Scientist: The target is a Tim44-like domain-containing protein from Candidatus Viridilinea halotolerans, possibly just one domain of it: MSTLDLLLELGGKLADLTNTLTKRRPSKAEEQQLVQVSSQYKELLNQYVILQNIIQVYNASLGNSDMRAIYNVCTHEFYNRAAEYIRNMANHQVIKMDLKHIQFISLNLTRNTKEVIRFSNVEANIETQAEVYAHEKWILFYSNGAQEPSYAINKYILIWSEGGWKLANSQVFQRIS

The starting design is a 63-residue minibinder: MKKLLFAYPILENGKYYAVQGDLNNLSSATEKEIKSREELIKAQKEAKKIYKELKKAAKEEEQ

Predicted complex (target, then binder):
């Protein structure tokens, strides 16, 4: 189930529960359900915020060759690949890249089954990997003054590492132009 | 690019809030306490409208 599908499901429950509030006081059971659904919805939005923010920081930093900022949001392995990518872009006379537009199209969380087993007395769902797809429009600036648009669907893999989400991979999923 | 707006009244710590934002720019999301029944009715109606638009957008992306 995609994160967007879950947002729609929880949003529908919120709409139904809050519609009752426009007409009468909720029962204790209805109030408890509203609190539970509200908490689940807010937590899901917070995960969206965290994952999207990491990707946006990465892309802005990549475009400006800001390796310090990239270091803060990437795994060590992917940081080295990002540095390599920036060198390759410079070797092809690209001096800057601007992200003009980004639209996130799906976010999927994958749970680590080992973590579930370790907490057998109390099941804990720990997201260990996220897959994110986004439509991105870039403008590449060349040393000769030329500009080139680049529009693609990019795929990102993020992992939970060292107490936080880190970007572990970025790749072109589909080139559009 | 099409905005993917969301808005819902939620109940947290005994208080109602209107939460609104854009799924493509969630850092700009706002949360405002609902302090009257009139505000709750407005927030609920707006949330229903935005929910319908989000469902429509999700269907279009499946194609």
């Amino acid at each position: 189930m995609s994160t967007l599908d879950l947002l729609l499901e929880l949003g529908g429950k919120l709409a139904d529960l809050t519609n009752t509030l426009t007409k009468r006081r909720p029962s204790k059971a209805e109030e408890q359900q509203l609190v539970q659904v509200s908490s689940q919805y807010k937590e899901l939005l917070n995960q969206y915020v965290i994952l999207q923010n990491i990707i946006q920081v990465y892309n802005a930093s990549l475009g400006n060759s800001d390796m310090r900022a990239i270091y803060n949001v990437c795994t060590h392995e992917f940081y080295n690949r990002a540095a390599e990518y920036i060198r390759n872009m410079a070797n092809h006379q690209v001096i800057k890249m601007d992200l003009k537009h980004i639209q996130f199209i799906s976010l999927n969380l994958t749970r680590n089954t080992k973590e579930v087993i370790r907490f057998s007395n109390v099941e804990a769902n720990i997201e260990t990997q996220a897959e994110v797809y986004a439509h991105e429009k870039w403008i590449l600036f060349y040393s000769n003054g030329a500009q080139e648009p680049s529009y693609a669907i990019n795929k990102y893999i993020l992992i939970w590492s060292e107490g936080g989400w880190k970007l572990a991979n970025s790749q072109v999923f589909q080139r559009i132009s | 690019m099409k905005k993917l707006l969301f808005a819902y009244p939620i109940l947290e710590n005994g208080k109602y809030y209107a939460v609104q934002g854009d799924l493509n720019n969630l850092s700009s999301a706002t949360e405002k306490e609902i302090k009257s029944r009139e505000e709750l009715i407005k927030a609920q109606k707006e949330a229903k409208k935005i929910y319908k638009e989000l469902k429509k957008a999700a269907k279009e992306e499946e194609q």

What is the site like?

Colleague: It spans helical stretches of the target from Leu4 to Gln56 and a strand from Gln103 to Asn108, mixing hydrophobic, polar and charged side chains. Every structure and binding effect discussed here is a computational prediction, not a measurement. The starting design has no reliable placement on the target.

Scientist: What about phenylalanine 6 to leucine with isoleucine 10 to arginine, both on the binder's first strand?

Colleague: That design ranks lower than the start. It trades away an aromatic ring and adds a positive charge, but neither version settles on the target, so no contacts explain the result.

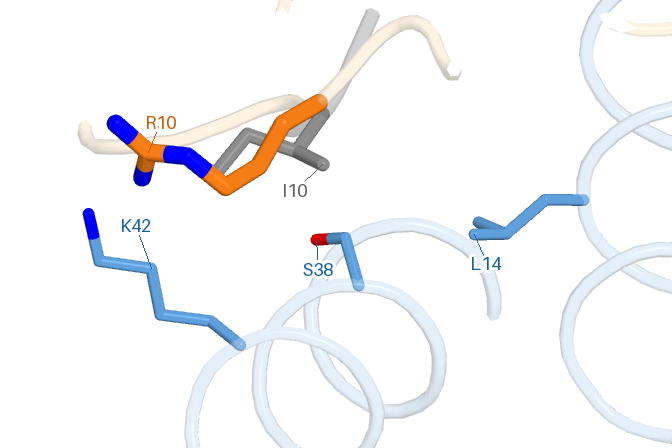
Isoleucine 10 to arginine near target Leu14, Ser38 and Lys42, with the old side chain gray, the new one orange and target residues blue. Throughout, dashed lines are the polar contacts of just the one model drawn; a bond that most other predictions lack is treated as absent in the text.

Scientist: And leucine 4 to alanine in a loop, with isoleucine 41 to leucine in the helix?

Colleague: Predicted binding is weaker. One side chain shrinks and the other shifts its branch point, and the placement stays uncertain.

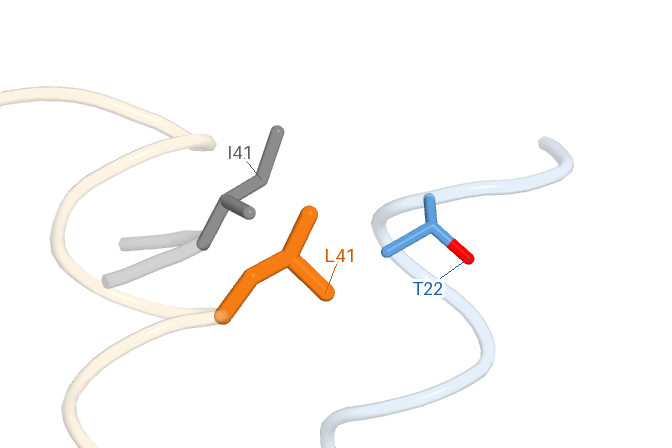
Isoleucine 41 to leucine, with target Thr22.

Scientist: Leucine 40 to lysine and tyrosine 51 to phenylalanine, both in the helix?

Colleague: The pair is expected to hurt. It adds a charge and removes a hydroxyl, with no dependable pose to show which matters.

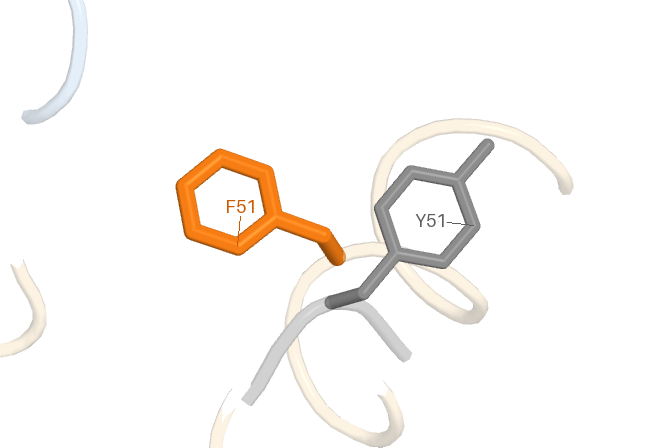
Tyrosine 51 to phenylalanine, with the old binder laid onto the new pose and no target residue close enough to draw.

Scientist: What if leucine 23 to lysine, in a loop, accompanies leucine 40 to histidine?

Colleague: This ranks lower too. Both hydrophobic side chains become polar, and the binder still finds no definite position.

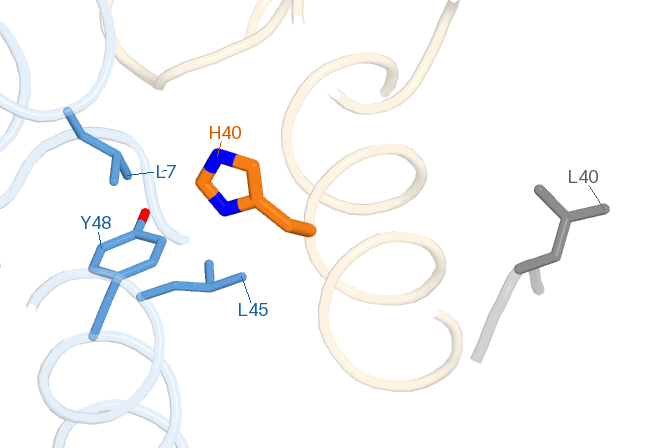
Leucine 40 to histidine near target Leu7, Leu45 and Tyr48, with the old binder laid onto the new pose.

Scientist: How does the loop substitution leucine 26 to histidine do alone?

Colleague: It is predicted to be deleterious. Histidine can form hydrogen bonds that leucine's side chain cannot, but no trustworthy interface emerges.

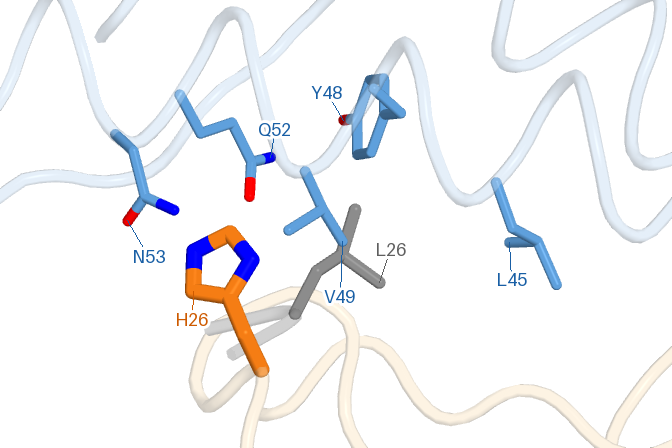
Leucine 26 to histidine, with target Val49, Gln52 and Asn53.

Scientist: Isoleucine 10 to glutamate, with glutamine 44 to asparagine in the helix?

Colleague: Predicted binding weakens. The strand gains a negative charge and the helix amide gets shorter, while the pose remains unresolved.

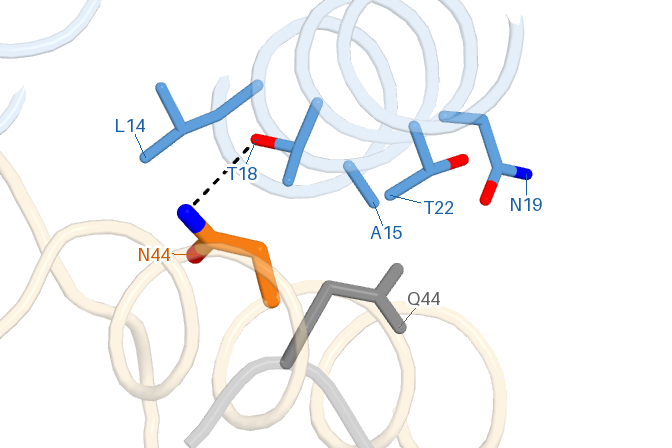
Glutamine 44 to asparagine, with target Thr18, Asn19 and Thr22.

Scientist: Leucine 4 to phenylalanine together with leucine 40 to glutamate?

Colleague: The design ranks below the start. A larger loop residue and an acid on the helix leave the binder without a clear placement.

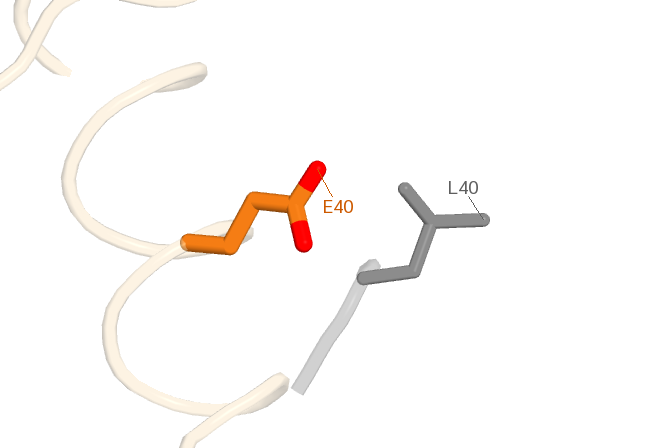
Leucine 40 to glutamate, with the old binder laid onto the new pose and no target residue within drawing range.

Scientist: Suppose isoleucine 10 to glutamate is paired with tyrosine 51 to phenylalanine.

Colleague: That is expected to hurt. Each has now appeared in another lower-ranked pair, but never alone, and there are no reliable contacts to interpret.

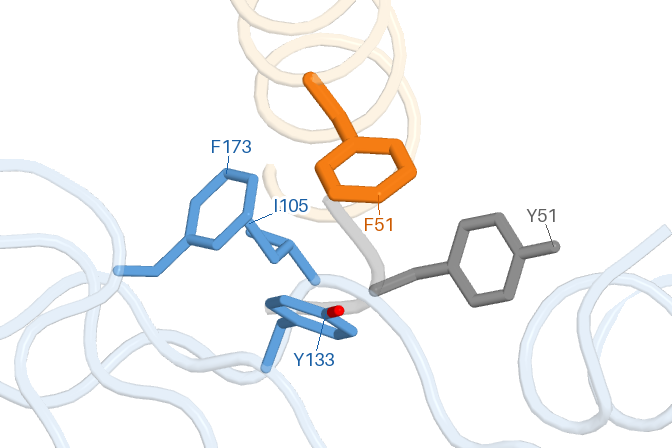
Tyrosine 51 to phenylalanine near target Ile105, Tyr133 and Phe173, with the old binder laid onto the new pose.

Scientist: Lysine 2 to glutamate in the opening loop, and leucine 11 to phenylalanine on the first strand?

Colleague: Predicted binding is weaker. The charge reversal and added ring produce no settled pose, so the start remains the running best.

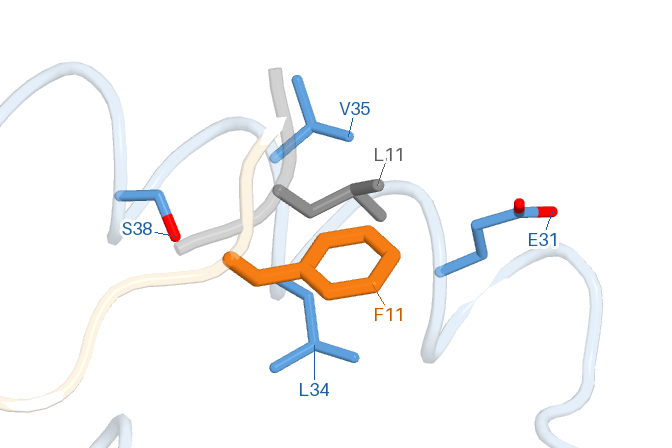
Leucine 11 to phenylalanine, with target Glu31, Leu34, Val35 and Ser38.

Scientist: What about tyrosine 8 to phenylalanine on that strand, with asparagine 24 to leucine in a loop?

Colleague: This ranks higher and becomes the running best. The binder now has a well-defined pose. Its Phe8 rests against target Leu14 and Tyr41, and its Leu24 lies along the target strand from Phe104 to Leu107. Both substitutions remove polar groups that are costly to bury, which plausibly suits these largely hydrophobic patches. They arrive together, so neither gets sole credit.

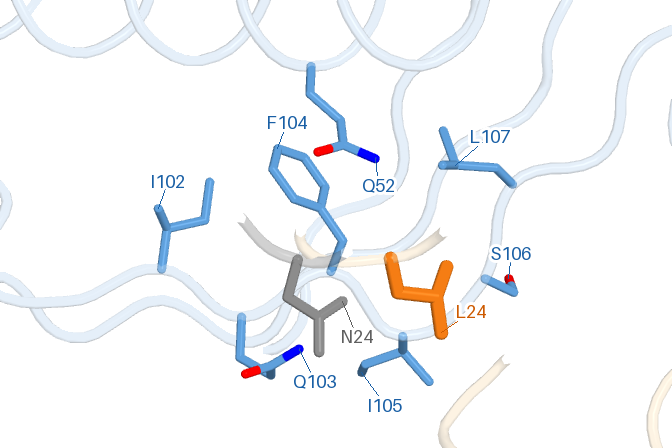
Asparagine 24 to leucine, with target Phe104, Ile105, Ser106 and Leu107.

Scientist: Building on that, leucine 11 to lysine?

Colleague: It is predicted to be beneficial and is carried forward. Binder Leu11 sits against target Glu31, Leu34 and Val35. Lysine still touches the leucine and valine, while forming a salt bridge with the glutamate and a backbone hydrogen bond to target Ser38. Its hydrocarbon stem and charged tip probably suit this mixed patch. Elsewhere, binder Leu24 loses touch with target Leu107.

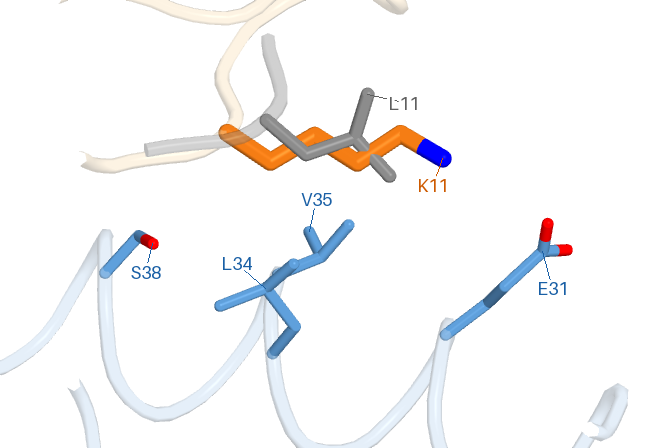
Leucine 11 to lysine, with target Glu31, Leu34, Val35 and Ser38.

Scientist: Leucine 24 to phenylalanine, along with tyrosine 51 to phenylalanine?

Colleague: The design ranks lower than the running best. Binder Phe24 keeps leucine's contacts and reaches target Leu107 again. Binder Phe51 still lies against target Leu8, Gly11 and Gly12, but without the hydroxyl it loses the hydrogen bond to the Leu8 backbone. That loss may be the cost, though the bulkier ring at 24 could contribute.

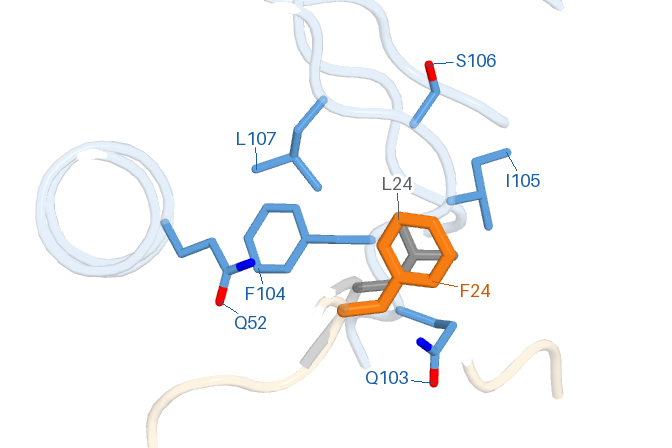
Leucine 24 to phenylalanine, with target Phe104, Ile105, Ser106 and Leu107.

Scientist: Leucine 5 to tyrosine and proline 9 to isoleucine, both on the first strand?

Colleague: Predicted binding is stronger, and both join the running best. The contacts don't explain why. Binder position 5 has no lasting partner either way, position 9 touches target Thr18 before and after, and binder Lys11 even loses its backbone bond to target Ser38. Isoleucine generally suits a strand better than proline, so a steadier binder is one possibility.

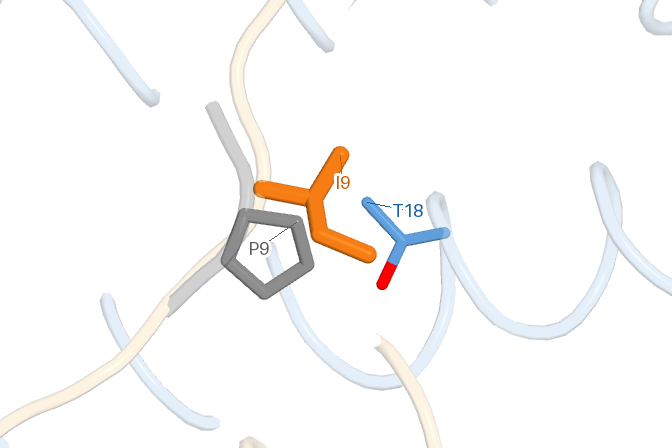
Proline 9 to isoleucine, with target Thr18.

Scientist: Glutamate 12 to isoleucine on that strand, with glutamine 44 to tyrosine?

Colleague: Together they are expected to hurt. Binder Glu12 forms a salt bridge with target Lys42, whereas isoleucine makes no lasting contact. Binder Gln44 hydrogen-bonds to target Thr18 and the Ala15 backbone. Tyrosine keeps the packing against target Thr18, Asn19 and Thr22, but swaps those bonds for one to Asn19. Lost polar pairing at either position could account for the drop.

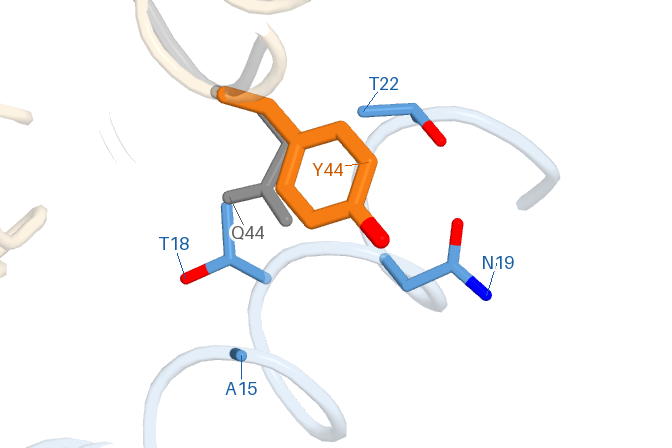
Glutamine 44 to tyrosine, with target Ala15, Thr18, Asn19 and Thr22.

Scientist: Phenylalanine 6 to tyrosine, with leucine 26 to histidine?

Colleague: This ranks higher, so both are kept. Either ring at binder position 6 rests on target Leu45. Binder Leu26 offers only a backbone hydrogen bond to target Gln52. Histidine retains it, nestles against target Val49 and Gln52, and hydrogen-bonds to Asn53 and Gln56. Binder Phe8 also gains contact with target Ser38, and binder Tyr16 bonds to target Glu31.

Histidine seems well matched to those amides, but its share isn't isolated. Alone it ranks lower in the starting design, so any benefit probably depends on an established pose or the other substitutions.

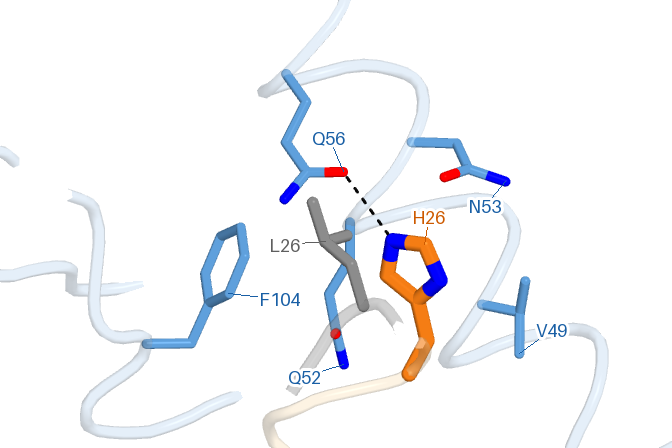
Leucine 26 to histidine, with target Val49, Gln52, Asn53 and Gln56.

Scientist: Leucine 24 to phenylalanine, this time with leucine 40 to aspartate?

Colleague: Predicted binding is far weaker. The defined pose disappears, and with it the contacts of binder Leu24 with the target strand and binder Leu40 with target Leu21. An earlier design keeps its pose with Phe24, so suspicion falls on aspartate, a charged residue that fits poorly against leucine and tends to destabilize helices. That remains an inference.

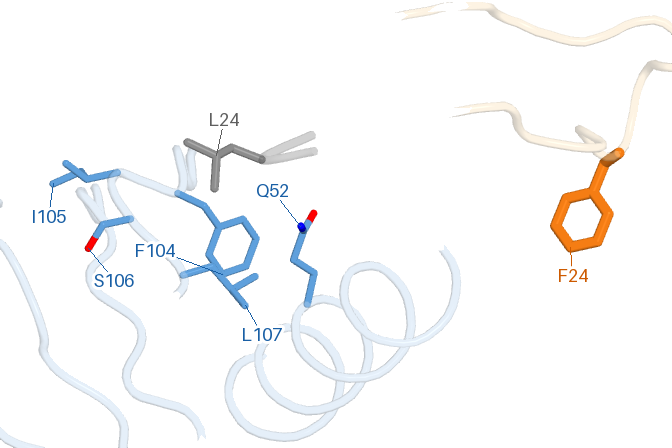
Leucine 24 to phenylalanine near target Phe104, Ile105 and Ser106, with the variant laid onto the earlier design's pose.

Scientist: Methionine 1 to alanine at the binder's tip, and leucine 24 to alanine?

Colleague: The design ranks far lower. Binder position 1 touches target Gln103 either way, but Ala24 only grazes target Gln52, Gln103 and Phe104, giving up leucine's fit along Phe104 to Ser106. Binder Phe8 loses target Ser38 and Lys42, and binder His26 its bond to target Asn53, although binder Lys11 regains contact with target Leu34 and Val35. Alanine is probably too small to anchor the loop at 24, though the substitutions aren't separated.

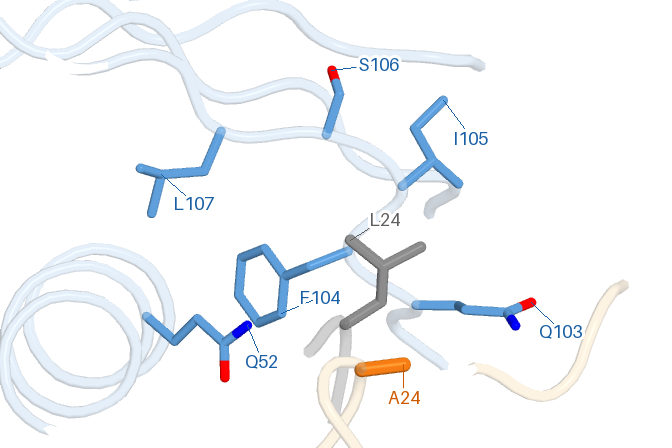
Leucine 24 to alanine, with target Gln52, Gln103 and Phe104.

Scientist: Which design is best overall?

Colleague: The one carrying Tyr5, Tyr6, Phe8, Ile9, Lys11, Leu24 and His26. It ranks far above the start and has a confidently predicted interface: MKKLYYAFIIKENGKYYAVQGDLLNHSSATEKEIKSREELIKAQKEAKKIYKELKKAAKEEEQ

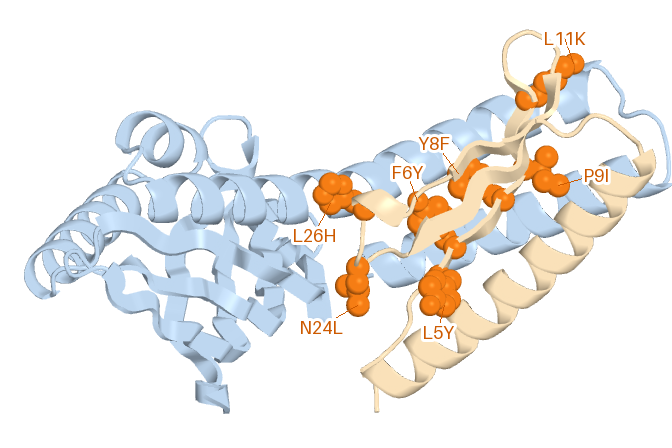
The final complex, with the target pale blue, the binder pale orange and side chains that differ from the start as orange spheres.

Scientist: So what does this target want from a binder?

Colleague: The predictions favor hydrophobic anchors bordered by matched polar groups. On the binder, that means phenylalanine at 8 against target Leu14, Tyr41 and Leu45, an aromatic ring at 6 against Leu45, leucine at 24 along Phe104 to Ser106, and leucine at 40 against Leu21. Around these, they favor lysine at 11 for target Glu31, histidine at 26 for Asn53 and Gln56, glutamine at 44 beside Thr18, and tyrosine at 51 for the Leu8 backbone. Within the binder's strand, isoleucine at 9 and tyrosine at 5 are favored as a pair.

They disfavor designs that shrink or enlarge binder Leu24, put a charge at 40, remove the Tyr51 hydroxyl, or replace Glu12 and Gln44 together. Those warnings all come from paired substitutions, so they apply most firmly to the combinations tried.